Tuning a minibinder against a Verrucomicrobiae glycosyltransferase

The target is a glycosyltransferase from Verrucomicrobiae, or possibly one domain of it.

Target sequence: MPETSDDQRALHARVVMMLKAPLEGYAKTRLASALGAPGAQDAYEELLKVLFDSLEDLPDMELRVSPKESLKWAQSMCRRPDWSVQWQGDGNLGERLERAARETLIHHSAVILIGADCPYIQPEDIAKAFAALETHEAVIGPARDGGYWLLGLKKPFPDLFTRMPWSTHQVFQETVHRLERMRVPYQRLRLLEDVDELDAWQRFQSHRSTD

Starting binder sequence: SLKGMTKSQLKKKFLSMGEAGVVAYYLIKAEADETLGDLVDDDDVATEAEVELFERLAEKINPRARRMFRRR

Here is the predicted structure of the unmutated complex.
């Protein structure tokens, strides 16, 4: 029985979702400016339902939740017995993403980081990210606001998370720039929209009403 | 051969193969939806065109899924 080598080993990726609990005043604060804090919480819960329904077939997904007190709530969100939960840990967004990537890559050949702000992610999008990682070292899904909804990596690249302008429209471009400077081959997925503000929320609602 | 399976049975078969099967199913579904119209995982028997597309794309996309379509 022949042994597999490292360059012939099948991809073994884990999807990790960075997830804020839908606590009033905690998540979707920009949307709360338009809808009020209870309205933004209700909107976020609806977005999460759509996203989790879309992804319920995915095996072995990890939910990394914030705040720490919401671990039990995050466990209730698991759609499969092989899903797991963990606290995101301390630190800023970059430190939390770097930790998620580094820890996942200890036991998996790749990590696929996604946020919970994009209700349009389909399981086909995740499958395409897996396929991209068969031939590329990274895969990135651009978000309409200048960030990304997905970042997949086969190696820890902590420089992708250090001193990143997280609150700006330049995050995707800067991430791509760093990948190119490091000569990391990457693939781009389709453009999707996070739902963080009133206009995006209204577009989301209009898509659901056309069914 | 996948002939005679319902679209729901096709999905279940692929998903039962773990990560590789999930990836294969959804890559095939994306291609099928573009070429044959929306693929719905219902109890209708897959058409000959749907079966041919699934078998061809599974062979192209995923070697493990390709082995499942070898003659039995």
């Amino acid at each position: 029985m022949p042994e597999t080598s490292d360059d012939q080993r099948a991809l073994h990726a884990r999807v990790v979702m960075m997830l804020k609990a839908p606590l009033e005043g905690y998540a979707k604060t920009r949307l709360a400016s338009a809808l009020g804090a209870p309205g933004a919480q209700d909107a976020y819960e609806e977005l999460l339902k759509v996203l989790f329904d879309s992804l319920e077939d995915l095996p072995d997904m990890e939910l990394r939740v914030s705040p720490k007190e919401s671990l039990k709530w995050a466990q209730s969100m698991c759609r499969r017995p092989d899903w797991s939960v963990q606290w995101q840990g301390d630190g800023n967004l970059g430190e939390r993403l770097e930790r998620a990537a580094r820890e996942t890559l200890i036991h998996h050949s790749a990590v696929i980081l996604i946020g919970a702000d994009c209700p349009y992610i389909q399981p086909e999008d995740i499958a395409k990210a897996f396929a991209a990682l068969e031939t590329h070292e990274a895969v990135i899904g651009p978000a309409r606001d200048g960030g990304y909804w997905l970042l997949g990596l086969k190696k820890p690249f902590p420089d992708l998370f250090t001193r990143m302008p997280w609150s700006t429209h330049q995050v995707f471009q800067e991430t791509v720039h760093r990948l190119e400077r490091m000569r990391v081959p990457y693939q781009r997925l389709r453009l999707l929209e996070d739902v963080d503000e009133l206009d995006a929320w209204q577009r989301f609602q209009s898509h659901r009403s056309t069914d | 051969s996948l002939k005679g399976m319902t679209k729901s049975q096709l999905k279940k078969k692929f998903l039962s193969m773990g990560e590789a099967g999930v990836v294969a199913y959804y890559l095939i579904k994306a291609e099928a939806d573009e070429t044959l119209g929306d693929l719905v995982d219902d109890d209708d028997v897959a058409t000959e065109a749907e079966v041919e597309l699934f078998e061809r794309l599974a062979e192209k996309i995923n070697p493990r899924a390709r082995r499942m379509f070898r003659r039995r």

All structures and binding changes here are computed predictions, not laboratory measurements.

Q: How would the binder mutations Val23Phe/Ala30Asp change engagement with the target?

A: They weaken predicted engagement, so the starting design remains the current lead. On binder helix 2, Val23 rests against target Ala127 and Phe130, and Ala30 against target Glu124. The mutant cannot be placed reliably, but phenylalanine may crowd its site and aspartate may repel the glutamate.

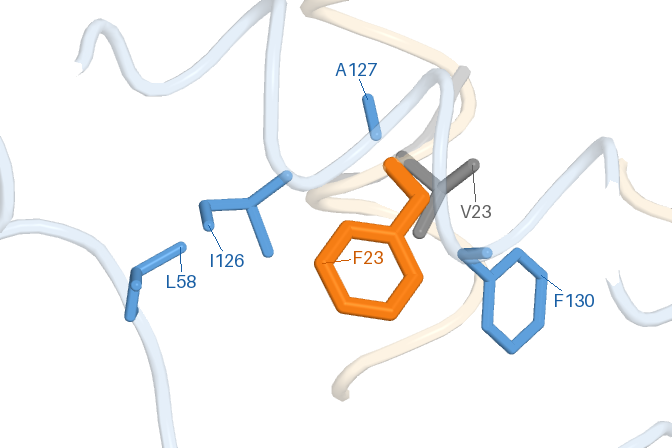
Val23Phe, with the old side chain gray, the new one orange, and target residues including Ala127 and Phe130 blue. Dashes in these pictures mark polar contacts in a single prediction; the text follows the consensus of the predictions, so the two can differ.

Q: Does binding survive Val23Ala/Lys29Phe intact?

A: No, it is predicted to weaken sharply, and no dependable complex emerges. Alanine offers target Ala127 and Phe130 less nonpolar surface, while phenylalanine cannot reproduce the salt bridge from binder Lys29 to target Glu124. Either loss could be responsible.

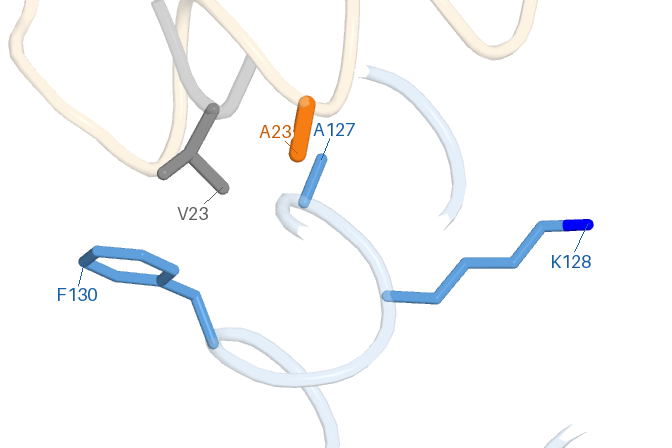
Val23Ala overlaid on the starting pose, near target Ala127, Lys128 and Phe130.

Q: Suppose Glu19Leu/Leu27Glu were present. Would this be a poorer binder?

A: Yes, a far poorer one in prediction, with no clear docking position. Binder Glu19 touches target Phe130 and hydrogen-bonds to the backbone of target Ala13, a bond leucine's side chain cannot make. Binder Leu27 lies against target Ala127 and Lys128, where glutamate may pay a price for partly burying its charge.

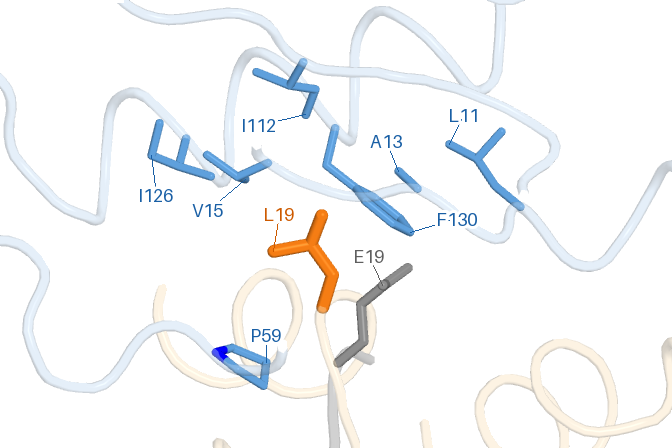
Glu19Leu with target residues including Ala13, Pro59 and Phe130.

Q: Should the Val23Arg/Tyr26Trp/Ala30Ser mutant bind worse than the current lead?

A: Yes, it is expected to bind much worse. Binder Tyr26 hydrogen-bonds to target Asp57 and nestles against that residue, Pro123 and Glu124. Tryptophan is larger and lacks the hydroxyl, arginine brings charge to a nonpolar patch, and serine adds polarity beside target Glu124. With the mutant's placement uncertain, all remain suspects.

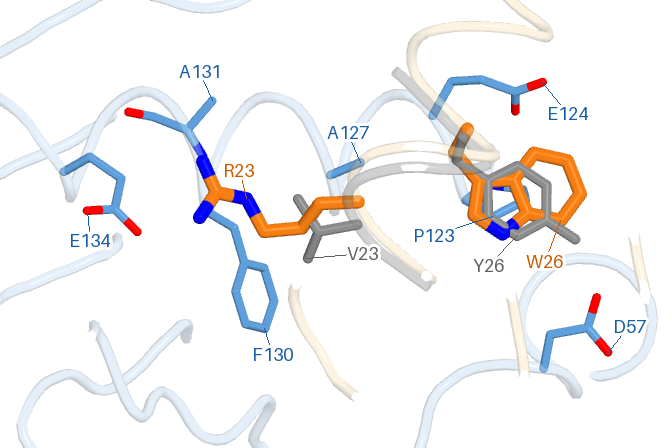
Tyr26Trp and Val23Arg overlaid on the starting pose, near target Asp57, Pro123, Ala127 and Phe130.

Q: How would Lys11Gln/Tyr26Phe change engagement?

A: Modelled engagement falls steeply, leaving no trustworthy arrangement. Lys11, on binder helix 1, forms a salt bridge with target Asp57. Glutamine removes that charge and phenylalanine removes the tyrosine hydroxyl, so the aspartate probably loses its polar partners.

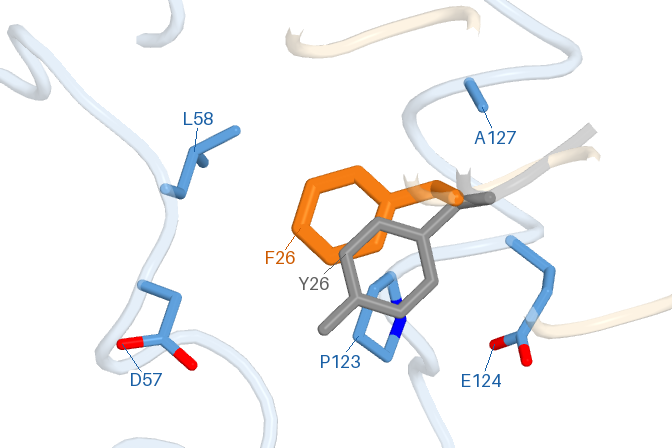
Tyr26Phe with target Asp57, Pro123 and Glu124.

Q: Does binding survive Ser8Lys/Val22Thr intact?

A: Yes, and it is predicted to improve, making this mutant the current lead. Binder Thr22 touches target Pro59 as valine did, position 8 on binder helix 1 has no stable contact before or after, and the binder repositions. Threonine adds a hydroxyl to a valine-like shape, but the contacts do not explain the gain.

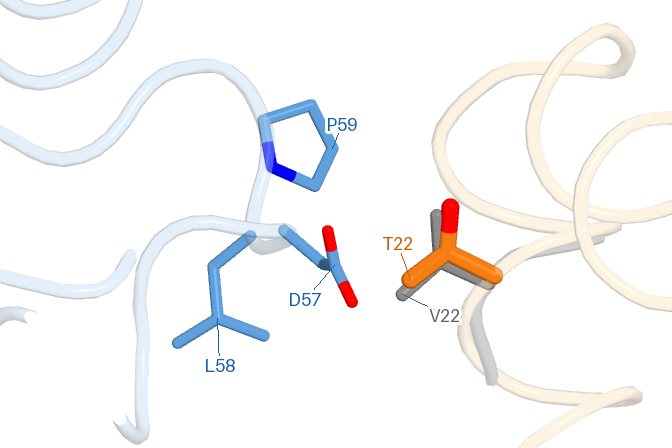
Val22Thr with target Asp57, Leu58 and Pro59.

Q: Suppose the current lead carried Leu15His/Tyr26Trp. Would it become a poorer binder?

A: Yes, its computed binding is far poorer, and its placement is unresolved. Binder Leu15, on helix 1, and Tyr26 both lean on target Asp57. Histidine changes the shape and polarity there, while tryptophan may be unable to mimic tyrosine's hydrogen bond.

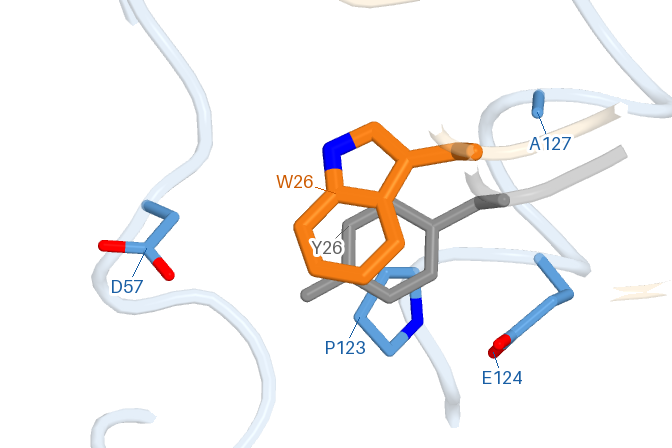
Tyr26Trp with target Asp57, Pro123, Glu124 and Ala127.

Q: Should Lys11Asp/Val23Met/Ala30Phe bind worse than the current lead?

A: Yes, far worse by prediction, with no reliable geometry to inspect. Aspartate replaces the salt bridge to target Asp57 with likely repulsion. Methionine and phenylalanine may also overfill the spaces beside target Ala127 and Glu124, respectively.

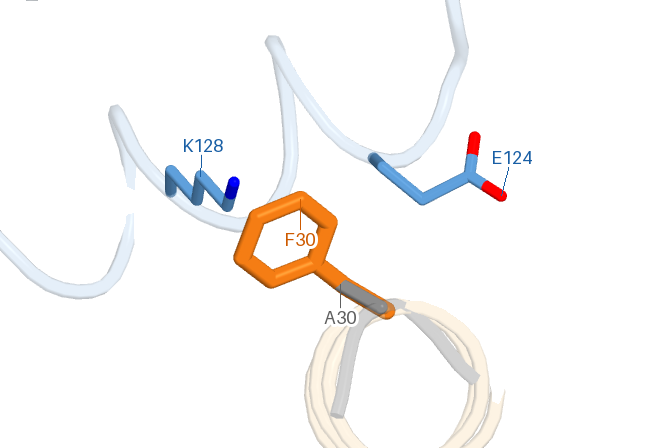
Ala30Phe overlaid on the current lead's pose, near target Glu124 and Lys128.

Q: How would Lys11Arg/Tyr26Phe change engagement?

A: Predicted engagement weakens. Binder Arg11 preserves the salt bridge to target Asp57, and binder Phe26 keeps the ring contacts but loses the hydrogen bond. The binder moves, and its Glu19 regains a bond to the target Ala13 backbone that the current lead lacks. The missing hydroxyl is a plausible cause of the decline, although arginine may contribute.

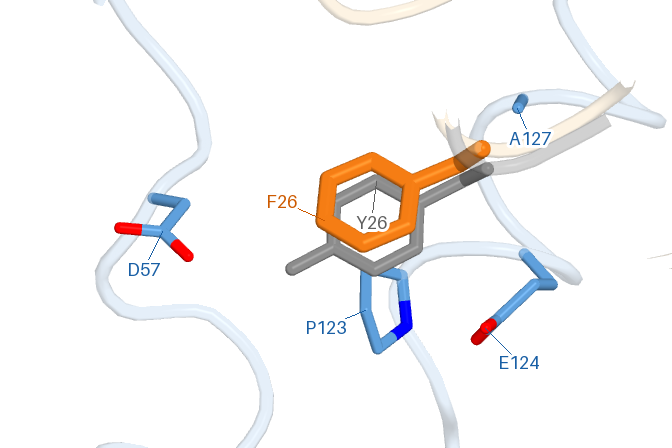
Tyr26Phe with target Asp57, Pro123, Glu124 and Ala127.

Q: Does binding survive Glu19Thr/Lys60Glu intact?

A: Yes, modelled binding improves, and both mutations join the current lead. The binder settles differently, its Thr19 still touching target Phe130. Position 60, on binder helix 3, makes no lasting contact in either form. A smaller, neutral residue may suit the aromatic neighbour better, but neither mutation is tested alone.

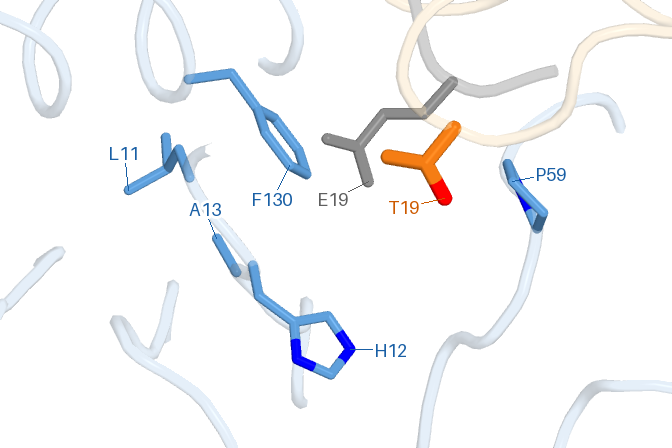
Glu19Thr with target residues including Ala13, Pro59 and Phe130.

Q: Suppose Thr19Pro/Ala32Val were present. Would the binder be poorer?

A: No, it is predicted to be about as good, and the current lead stays. Binder residue 19 trades target Phe130 for Pro59, while binder residue 32 still has no consistent contact. As the binder shifts, its helix 3 engages: Arg64 forms a salt bridge with target Glu134, and binder Met68 meets target Phe130 and Glu134. Added contacts need not improve a design.

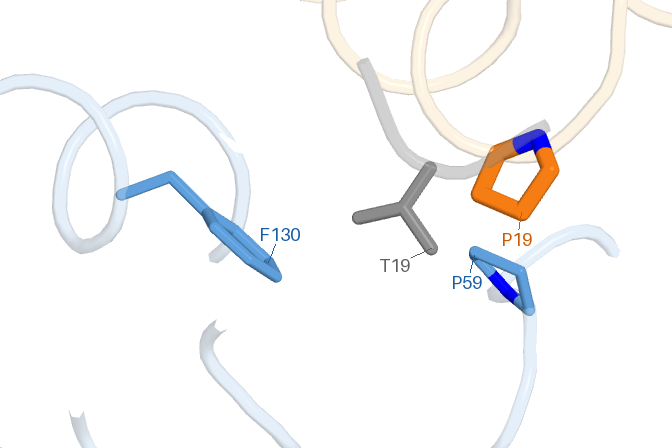
Thr19Pro with target Pro59 and Phe130.

Q: Should Leu15His/Tyr26His/Ala30Glu bind worse than the current lead?

A: Yes, much worse binding is expected, and the bound position is uncertain. The histidines alter the surface facing target Asp57, with binder His26 perhaps too short to replace tyrosine's hydrogen bond. Binder Glu30 may also repel target Glu124.

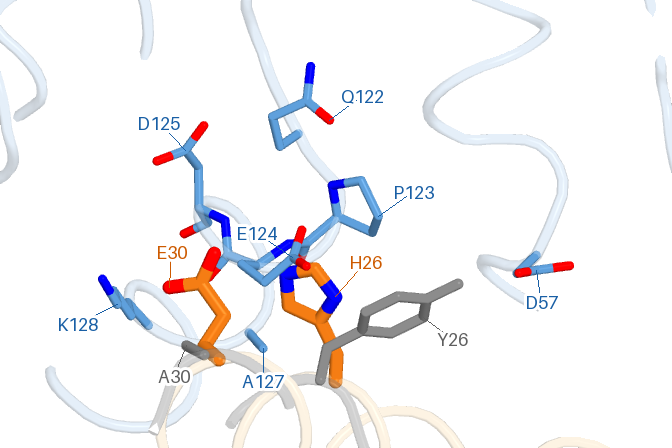
Tyr26His and Ala30Glu overlaid on the current lead's pose, near target Asp57, Pro123 and Glu124.

Q: How would Tyr26His/Leu27Ile/Arg64Leu change engagement?

A: Computed engagement drops greatly, without a credible complex. The tyrosine is again lost, and isoleucine's branching may disturb the fit of binder Leu27 against target Ala127, Lys128 and Ala131. Binder Arg64 only grazes target Asp7 in the current lead, making its replacement a less obvious cause.

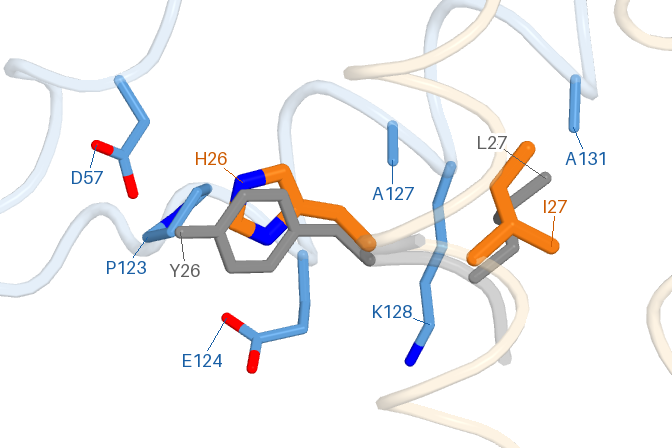
Tyr26His and Leu27Ile overlaid on the current lead's pose, near target Asp57, Ala127, Lys128 and Ala131.

Q: Does binding survive Tyr26Asn/Leu27Met/Arg64Ile intact?

A: No, it is predicted to weaken severely, and the binder has no convincing placement. Asparagine can hydrogen-bond but probably lacks the reach for target Asp57, and it has no ring to cover target Pro123. Flexible methionine at binder position 27 and the lost charge at 64 may share the blame.

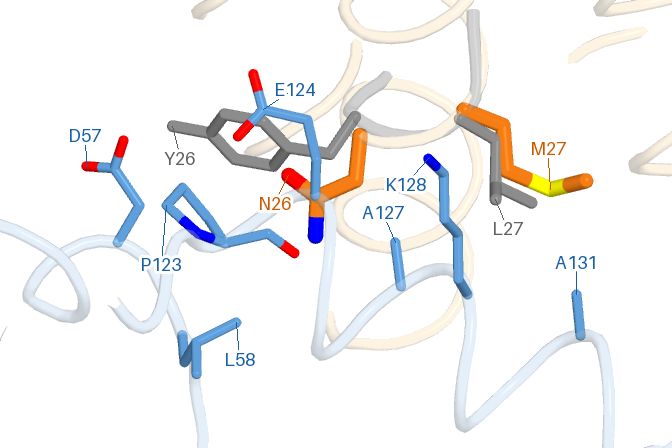
Tyr26Asn and Leu27Met overlaid on the current lead's pose, near target Asp57, Pro123, Ala127 and Lys128.

Q: Suppose Leu10Arg/Thr19Pro/Asp41Ser were present. Would this be a poorer binder?

A: No, it is predicted to be a better one and becomes the current lead. Binder Pro19 again meets target Pro59 as the pose changes. Binder Arg64 pairs with target Glu134, and binder Met68 reaches target Phe130 and Ala131. Binder positions 10, on helix 1, and 41, in a loop, have no persistent contact before or after. Proline and similar contacts brought no gain alongside Ala32Val, so the accompanying mutations may matter indirectly, in ways the contacts do not reveal.

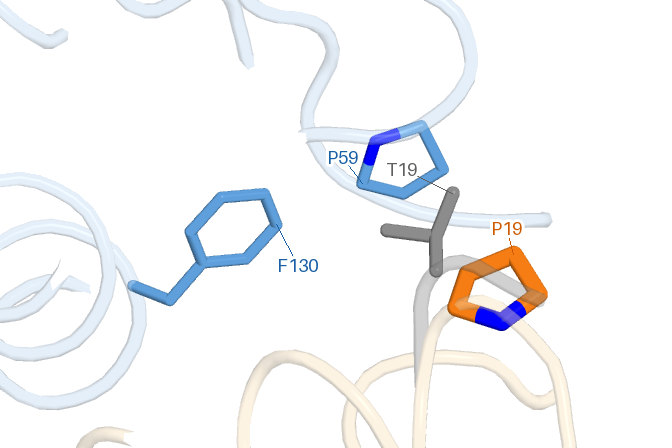
Thr19Pro with target Pro59 and Phe130.

This mutant is the best design overall, with a confidently modelled interface and far better predicted binding than the start. It carries Ser8Lys/Leu10Arg/Glu19Pro/Val22Thr/Asp41Ser/Lys60Glu.

Final binder sequence: SLKGMTKKQRKKKFLSMGPAGTVAYYLIKAEADETLGDLVSDDDVATEAEVELFERLAEEINPRARRMFRRR

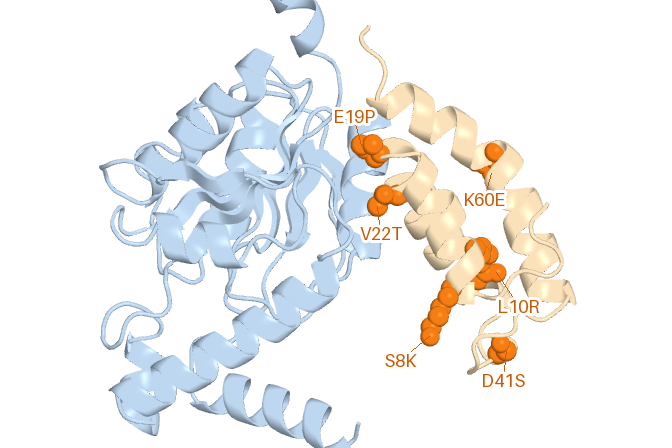
The final complex, with the target pale blue, the binder pale orange, and side chains that differ from the start as orange spheres.

The predictions favor a binder that surrounds target Asp57 with a positive residue at 11, leucine at 15 and tyrosine at 26, which supplies both ring and hydroxyl. Every mutant lacking that tyrosine fares worse, though each has other mutations too. Along binder helix 2, they favor compact Pro19 and Thr22 against target Pro59, and nonpolar Val23, Leu27 and small Ala30 against the target stretch from Glu124 to Ala131.

In the best model, binder Lys29, Glu34 and Arg64 complement the charges of target Glu124, Lys128 and Glu134, respectively. Hydrophobic binder Met68 and Phe69 cover target Phe130, and binder Arg71 touches target Ala10. The predictions argue against acidic residues facing target Asp57 or Glu124, charge at binder positions 23 or 27, resizing its Val23 and enlarging its Ala30, with each caution inferred from combined mutations.